Interviewer: The target is a MIP18 family-like domain-containing protein from the Bacteroidota/Chlorobiota group.

Target sequence: MERDFLRDGREADDLSELEDGMVQVMRTIYDPEIPVPIWDLGLIYGWTIEDAPEADGKDVTVKMTLTAPNCPAAETLPAEVEQGVNALEGVAHAKIDLVFVPSYSMEMLSDEARLTLGFM

Starting minibinder: SRREERAKIERIEALAERFAEENRDEVFADDFSRRVYDRARELFPGDGIARFMFRVKAFEFADEYRRQ

In silico complex, binder last:
């Protein structure tokens, strides 16, 4: 089954067990300068999940961005997400689709990130 | 206070806008990102959150010039 998740602030109870695990991975990964997880920074734009054609499990593509083009984290954060998602039970293959459209903006911070950073 | 925090945010945004305007002819230069990072360090040497906000806003304003 294919599933497209677009970032919209949906509550966790809409997520499958695999998707909950993906979010938990993304909550363990931090930007090197900002003390919040990349999930709360709004770096994850969404994902697609498909049945793997020749293996048990799912093929996952995570669409994500960075806080700036050419930032020092450009090779580190996508690799961490890929490794973390690929390690989840039920995932046959994970890859990252690194995009810069839409451009990152401060609107993408979650309420949790705003609270942690002192904006609320 | 919220008022003080909002004033800080507005100051950071104003500095980022000024930077993008001053460098508007260089927004496609290979070293533009490095210039943004360097300027953020000059302006906010002890404040990583302020540097983050400055960089995000500087790229937002630069994108406007990239579309001209």
């Amino acid at each position: 089954m294919e599933r497209d998740f677009l970032r919209d602030g949906r509550e966790a109870d809409d997520l499958s067990e695999l998707e909950d695990g993906m979010v938990q991975v993304m909550r363990t990964i931090y930007d090197p300068e900002i003390p919040v997880p990349i999930w709360d920074l709004g770096l994850i734009y969404g994902w697609t999940i498909e049945d793997a054609p020749e293996a048990d499990g799912k093929d996952v593509t995570v669409k994500m961005t960075l806080t700036a083009p050419n930032c020092p984290a450009a090779e580190t954060l996508p690799a961490e997400v890929e490794q973390g998602v690929n390690a989840l039970e039920g995932v046959a293959h994970a890859k990252i689709d690194l995009v810069f459209v839409p451009s990152y903006s401060m609107e993408m911070l979650s309420d949790e990130a705003r609270l942690t950073l002192g904006f609320m | 206070s919220r008022r003080e925090e909002r004033a800080k945010i507005e100051r950071i945004e104003a500095l980022a806008e000024r930077f993008a305007e001053e460098n508007r002819d260089e927004v496609f230069a290979d070293d533009f990102s490095r210039r943004v990072y360097d300027r953020a360090r000059e302006l906010f040497p002890g404040d990583g959150i302020a540097r983050f906000m400055f960089r995000v806003k500087a790229f937002e304003f630069a994108d406007e010039y990239r579309r001209q």

Designer: All structures and binding effects here are computed, not measured.

Interviewer: What does glycine in place of Tyr37, in the binder's second helix, do?

Designer: Predicted binding is about the same, so the starting design remains the incumbent, our running best. The tyrosine ring rests against the target's Cys71 and Pro72, whereas glycine makes no lasting contact. Binder Arg55 gains a hydrogen bond to target Thr67, which may offset the loss.

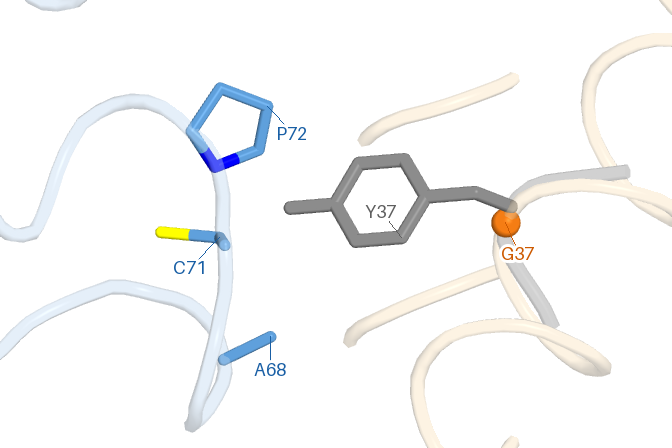
Glycine in place of binder Tyr37, with the old side chain in gray, the new residue in orange and target Ala68, Cys71 and Pro72 in blue. Each close-up shows one of several predicted models, with close polar atoms joined by dashes; the text follows the consensus of the predictions, so the two can differ.

Interviewer: And alanine in place of Glu60, in the binder's third helix?

Designer: The calculation has no real preference. Glutamate lies against target Ser105 and alanine gives up that contact, which suggests it contributes little.

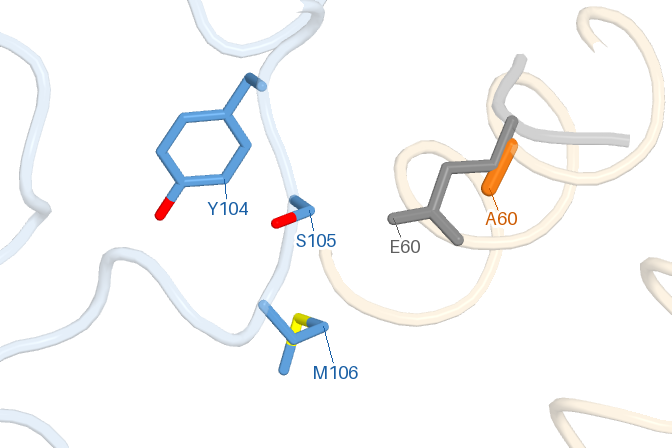
Alanine in place of binder Glu60, near target Tyr104, Ser105 and Met106.

Interviewer: What about aspartate in place of Glu5, in the binder's first helix?

Designer: This design is predicted to bind about as well as the incumbent. Both acidic side chains only graze target Gly118, so the shorter one has little to lose.

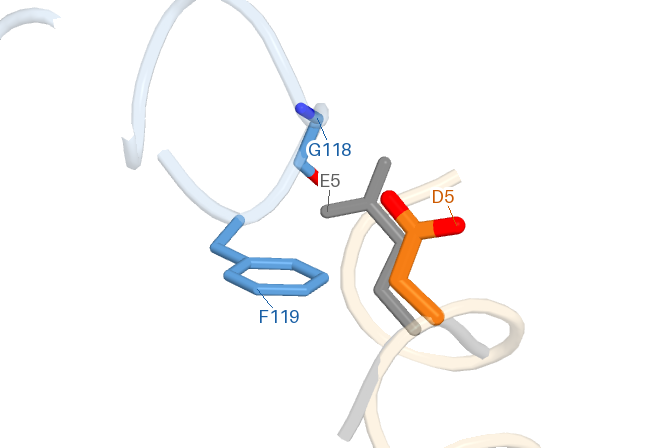
Aspartate in place of binder Glu5, with target Gly118 and Phe119.

Interviewer: How does alanine in place of Asp25, in a binder loop, fare?

Designer: It is neither favored nor disfavored by the calculation. Neither residue engages the target consistently. Elsewhere, binder Tyr37 loses its contact with target Cys71, at no evident cost.

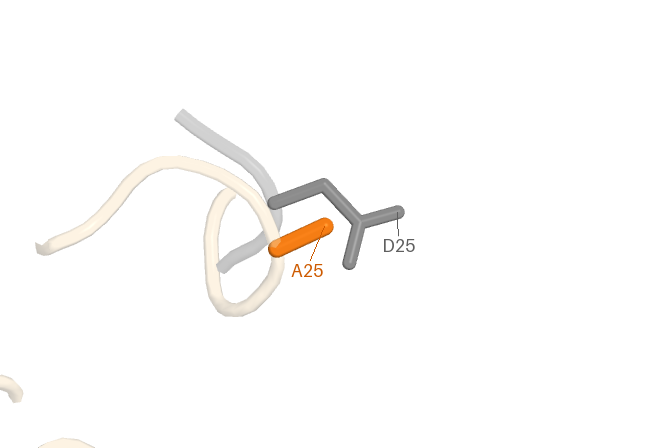
Alanine in place of binder Asp25, with no target residue close enough to draw.

Interviewer: What happens with tyrosine in place of Phe52, in the binder's third helix?

Designer: Predicted affinity hardly moves. Phenylalanine sits in a largely hydrophobic pocket formed by the target's Ile34, Leu41, Thr67, Tyr104 and Met106. Tyrosine keeps those neighbors and adds a hydrogen bond to Tyr104, while binder Ser33 settles against target Asn70. The new bond may only repay the cost of stripping water from the hydroxyl.

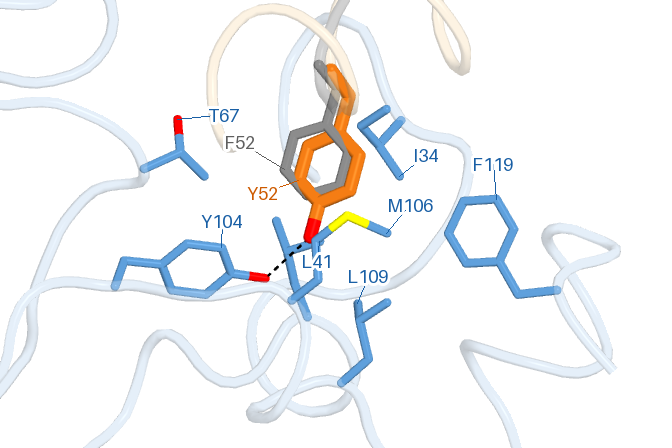
Tyrosine in place of binder Phe52, among target residues including Ile34, Leu41, Thr67, Tyr104 and Met106.

Interviewer: And asparagine in place of the binder's Phe52?

Designer: That is predicted to weaken binding, so phenylalanine stays. The binder cannot be placed reliably on the target, leaving its new contacts unknown. A small polar amide is probably a poor substitute for a ring beside target Ile34, Leu41 and Met106.

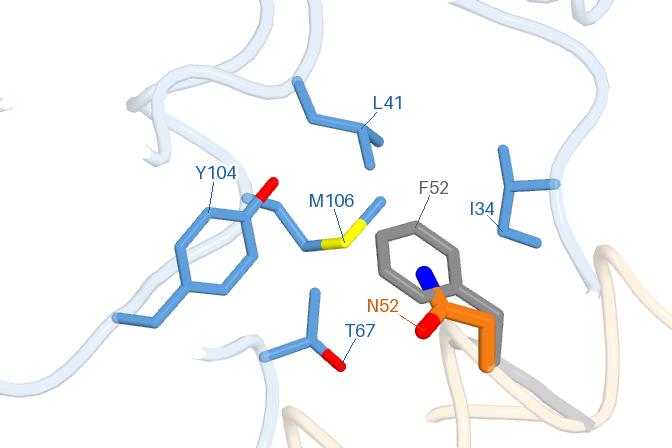
Asparagine in place of binder Phe52, laid onto the incumbent's pose beside target Ile34, Leu41, Thr67, Tyr104 and Met106.

Interviewer: What about isoleucine in place of the binder's Glu60?

Designer: The design is predicted to bind worse and is set aside. No trustworthy bound arrangement emerges, so contacts cannot explain it. Since alanine is tolerated, losing glutamate's contact with target Ser105 is unlikely to be the cause. Isoleucine's bulky, beta-branched side chain may crowd this site or suit the helix less well.

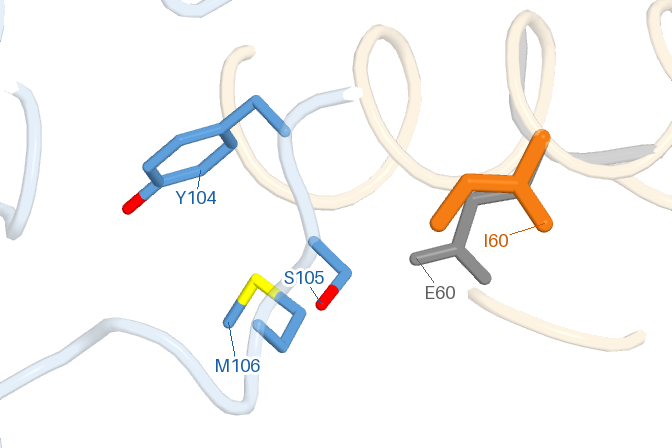
Isoleucine in place of binder Glu60, laid onto the incumbent's pose near target Tyr104, Ser105 and Met106.

Interviewer: How does tryptophan in place of the binder's Phe52 fare?

Designer: The complex is predicted to be about as stable as before. The larger ring keeps target Ile34, Leu41, Thr67 and Met106 as neighbors and trades Tyr104 for Leu109. The pocket appears to accept various aromatic rings without rewarding extra size.

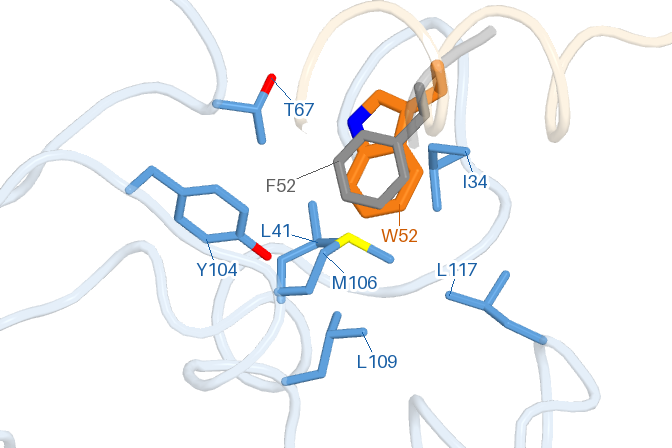
Tryptophan in place of binder Phe52, with target residues including Ile34, Leu41, Tyr104, Met106 and Leu109.

Interviewer: And serine in place of Ala29, in a binder loop?

Designer: Predicted binding is essentially unchanged. Alanine has no stable partner on the target, and the added hydroxyl finds none either.

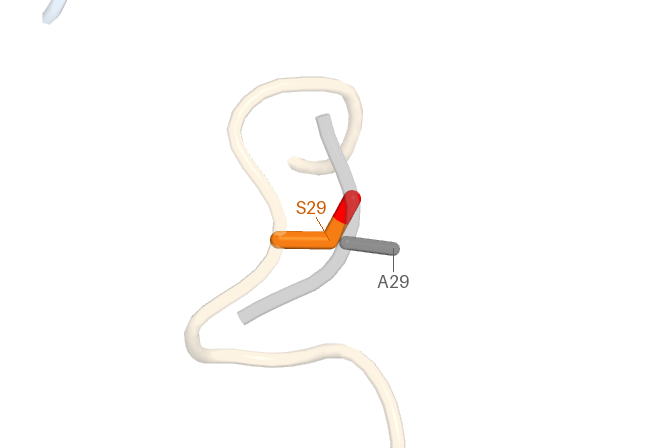
Serine in place of binder Ala29, with no target residue near enough to show.

Interviewer: What does arginine in place of Phe59, in the binder's third helix, do?

Designer: The calculation puts it level with the incumbent, still the starting design. Phenylalanine covers target Ala68 and Pro69, while arginine keeps only Pro69. Its hydrocarbon stem may partly stand in for the ring, and a new hydrogen bond from binder Arg55 to target Thr67 may also compensate.

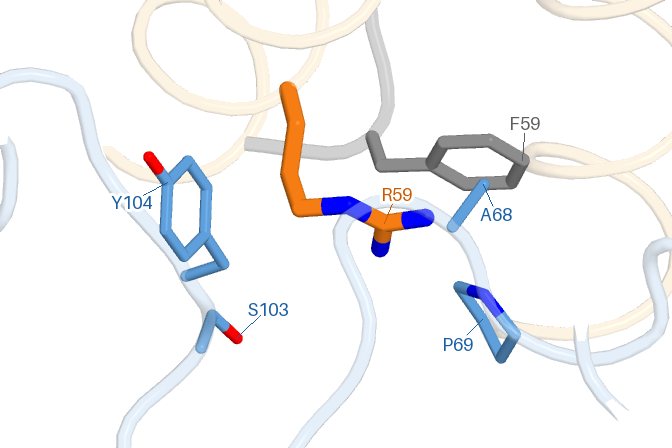
Arginine in place of binder Phe59, with target Ala68, Pro69, Ser103 and Tyr104.

Interviewer: What about asparagine in place of Ile9, in the binder's first helix?

Designer: This design is predicted to bind more tightly and becomes the incumbent. Isoleucine leans on target Phe119, whereas asparagine only brushes Gly118 and Phe119. Those lighter contacts do not explain the gain, though a polar amide may suit a partly exposed spot near the target's backbone.

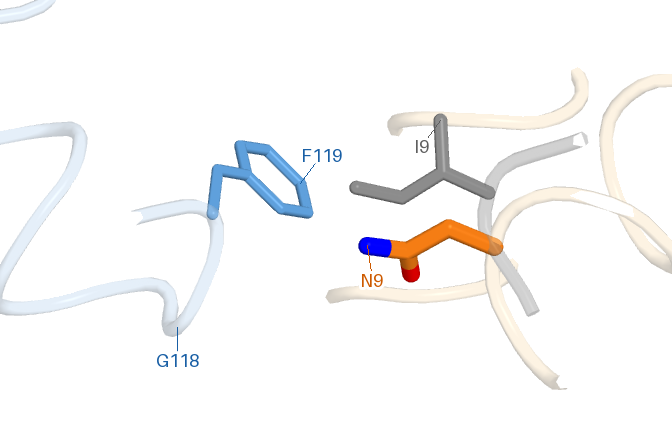
Asparagine in place of binder Ile9, beside target Gly118 and Phe119.

Interviewer: And glutamate in place of Arg55, in the binder's third helix?

Designer: The substitution is predicted to strengthen binding greatly, and it is carried forward with Asn9. Arginine forms a salt bridge with target Glu33, while glutamate has no persistent target contact. Elsewhere, binder Tyr37 gains a hydrogen bond to the backbone of target Pro69. The binder may seat itself better without the arginine, but the contacts do not account for so large an effect.

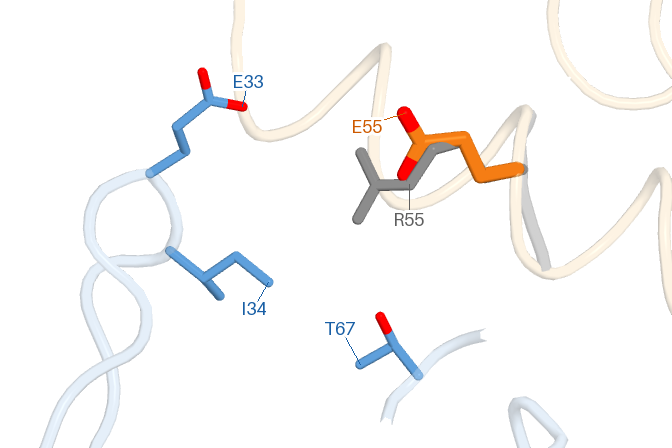
Glutamate in place of binder Arg55, with target Glu33, Ile34 and Thr67.

Interviewer: What happens with glutamine in place of the binder's Glu5?

Designer: It makes no appreciable difference to predicted binding, and glutamate stays. Glutamine lies more fully against target Gly118, which glutamate only skims. Together with the aspartate result, this suggests that small changes in length or charge matter little here.

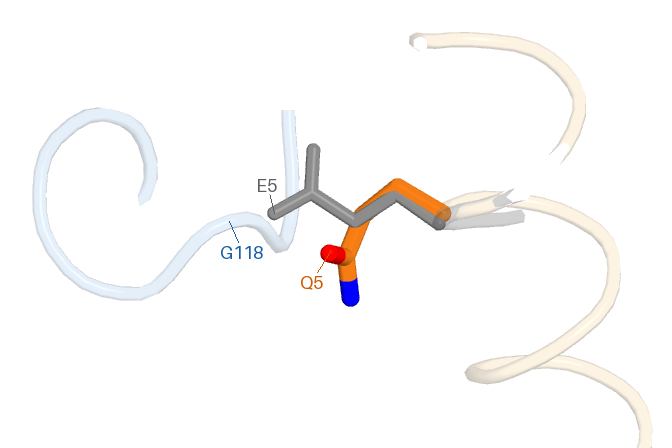
Glutamine in place of binder Glu5, next to target Gly118.

Interviewer: How does tyrosine in place of the binder's Phe59 fare?

Designer: It is predicted to bind about equally well, so the incumbent holds. Either ring rests on target Ala68 and Pro69. Binder Arg41 gains a salt bridge with target Glu33, but binder Tyr37 loses its backbone hydrogen bond to Pro69 and its packing against Ala68 and Cys71. These changes may cancel out.

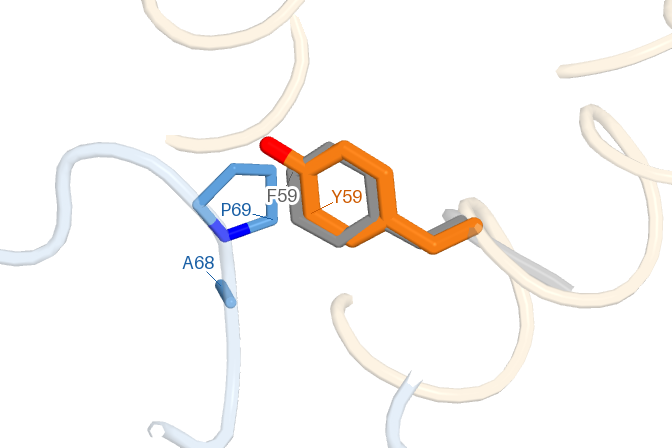
Tyrosine in place of binder Phe59, beside target Ala68 and Pro69.

Interviewer: What does aspartate in place of Ser33, in the binder's second helix, do?

Designer: It is predicted to stabilize the complex, and joins Asn9 and Glu55 in the incumbent. Serine makes only glancing contact with target Pro69 and Asn70. Aspartate fits against Ala68 and Asn70 and hydrogen-bonds to the Asn70 backbone, plausibly because a carboxylate is a good partner for a backbone NH.

The neighbors shift too. Binder Tyr37 moves its hydrogen bond from target Pro69 to Thr67, binder Phe59 trades Pro69 for Thr67, and binder Phe52 lets go of Thr67. The gain may come from this whole rearrangement around the target loop.

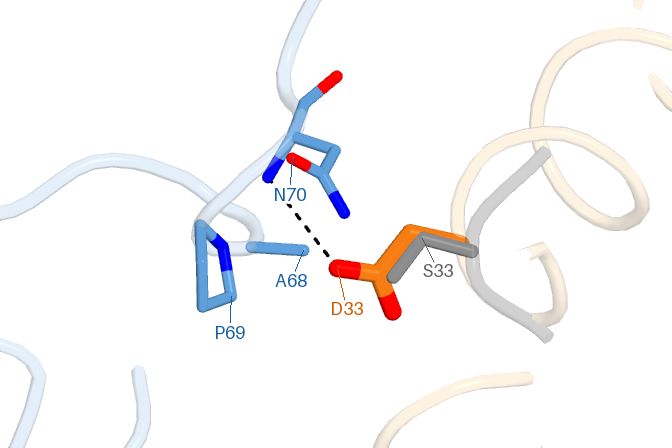
Aspartate in place of binder Ser33, with target Ala68, Pro69 and Asn70.

Interviewer: And methionine in place of the binder's Phe59?

Designer: That design is predicted to bind more weakly, so phenylalanine is kept. The ring sits on target Thr67 and Ala68, where flexible methionine finds no steady hold. Binder Asp33 loses target Ala68 and its bond to the Asn70 backbone, and binder Tyr37 loses its bond to Thr67. New contacts, of Asp33 with target Pro69 and of binder Phe52 with target Thr67 and Met106, apparently do not compensate.

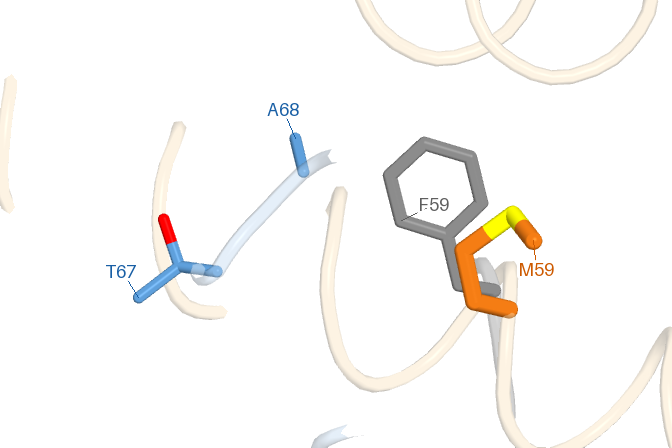
Methionine in place of binder Phe59, near target Thr67 and Ala68.

Interviewer: What about tryptophan in place of the binder's Phe59?

Designer: It is strongly disfavored by the calculation, and the incumbent stands. Tryptophan lies on target Ala68 and Pro69 instead of Thr67 and Ala68. Binder Asp33, Tyr37 and Phe52 shift as they do with methionine, and the same hydrogen bonds disappear. Phenylalanine may have the shape that supports those bonds, though the contacts do not show why tryptophan costs more. Arginine and tyrosine are tolerated in designs with Ser33, so this sensitivity may depend on Asp33.

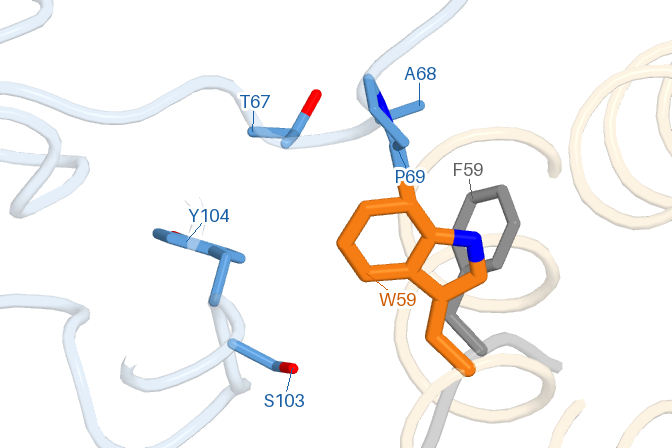
Tryptophan in place of binder Phe59, with target Thr67, Ala68, Pro69, Ser103 and Tyr104.

Interviewer: Which design comes out best overall?

Designer: The one with asparagine in place of Ile9, aspartate in place of Ser33 and glutamate in place of Arg55. It is predicted to bind far better than the start, and its interface is modelled with confidence.

Final sequence: SRREERAKNERIEALAERFAEENRDEVFADDFDRRVYDRARELFPGDGIARFMFEVKAFEFADEYRRQ

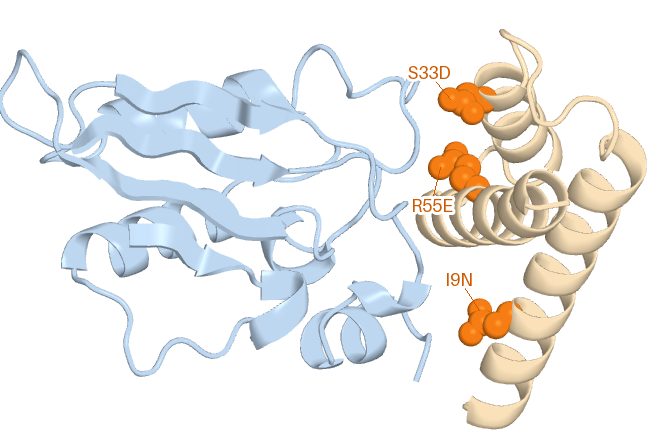
The whole final complex, with the target in pale blue, the binder in pale orange and the side chains of binder Asn9, Asp33 and Glu55 as orange spheres.

Interviewer: What does this target want from a binder?

Designer: The predictions favor a hydrophobic center with polar contacts around it. Binder position 52 suits an aromatic ring against target Ile34 and Leu41, with phenylalanine, tyrosine and tryptophan faring alike. Binder Ile49, Met53 and Val56 extend that surface, and binder Arg51 and Asp63 pair with target Glu33 and Ser103, although no substitution tests these roles.

Along the target loop from Thr67 to Pro72, the favored arrangement has binder Asp33 bonding to the backbone and Phe59 packed alongside. Binder Tyr37 also grips this loop, though it is dispensable in the starting design. Asparagine is preferred to isoleucine at binder position 9, where in the final model it bonds to the backbone of target Gly118. At binder position 55, glutamate is strongly preferred to arginine despite the lost salt bridge.

Binder positions 5, 25 and 29 appear tolerant of the modest changes tried. The predictions advise against asparagine at 52, isoleucine at 60 and, with Asp33 present, methionine or especially tryptophan at 59.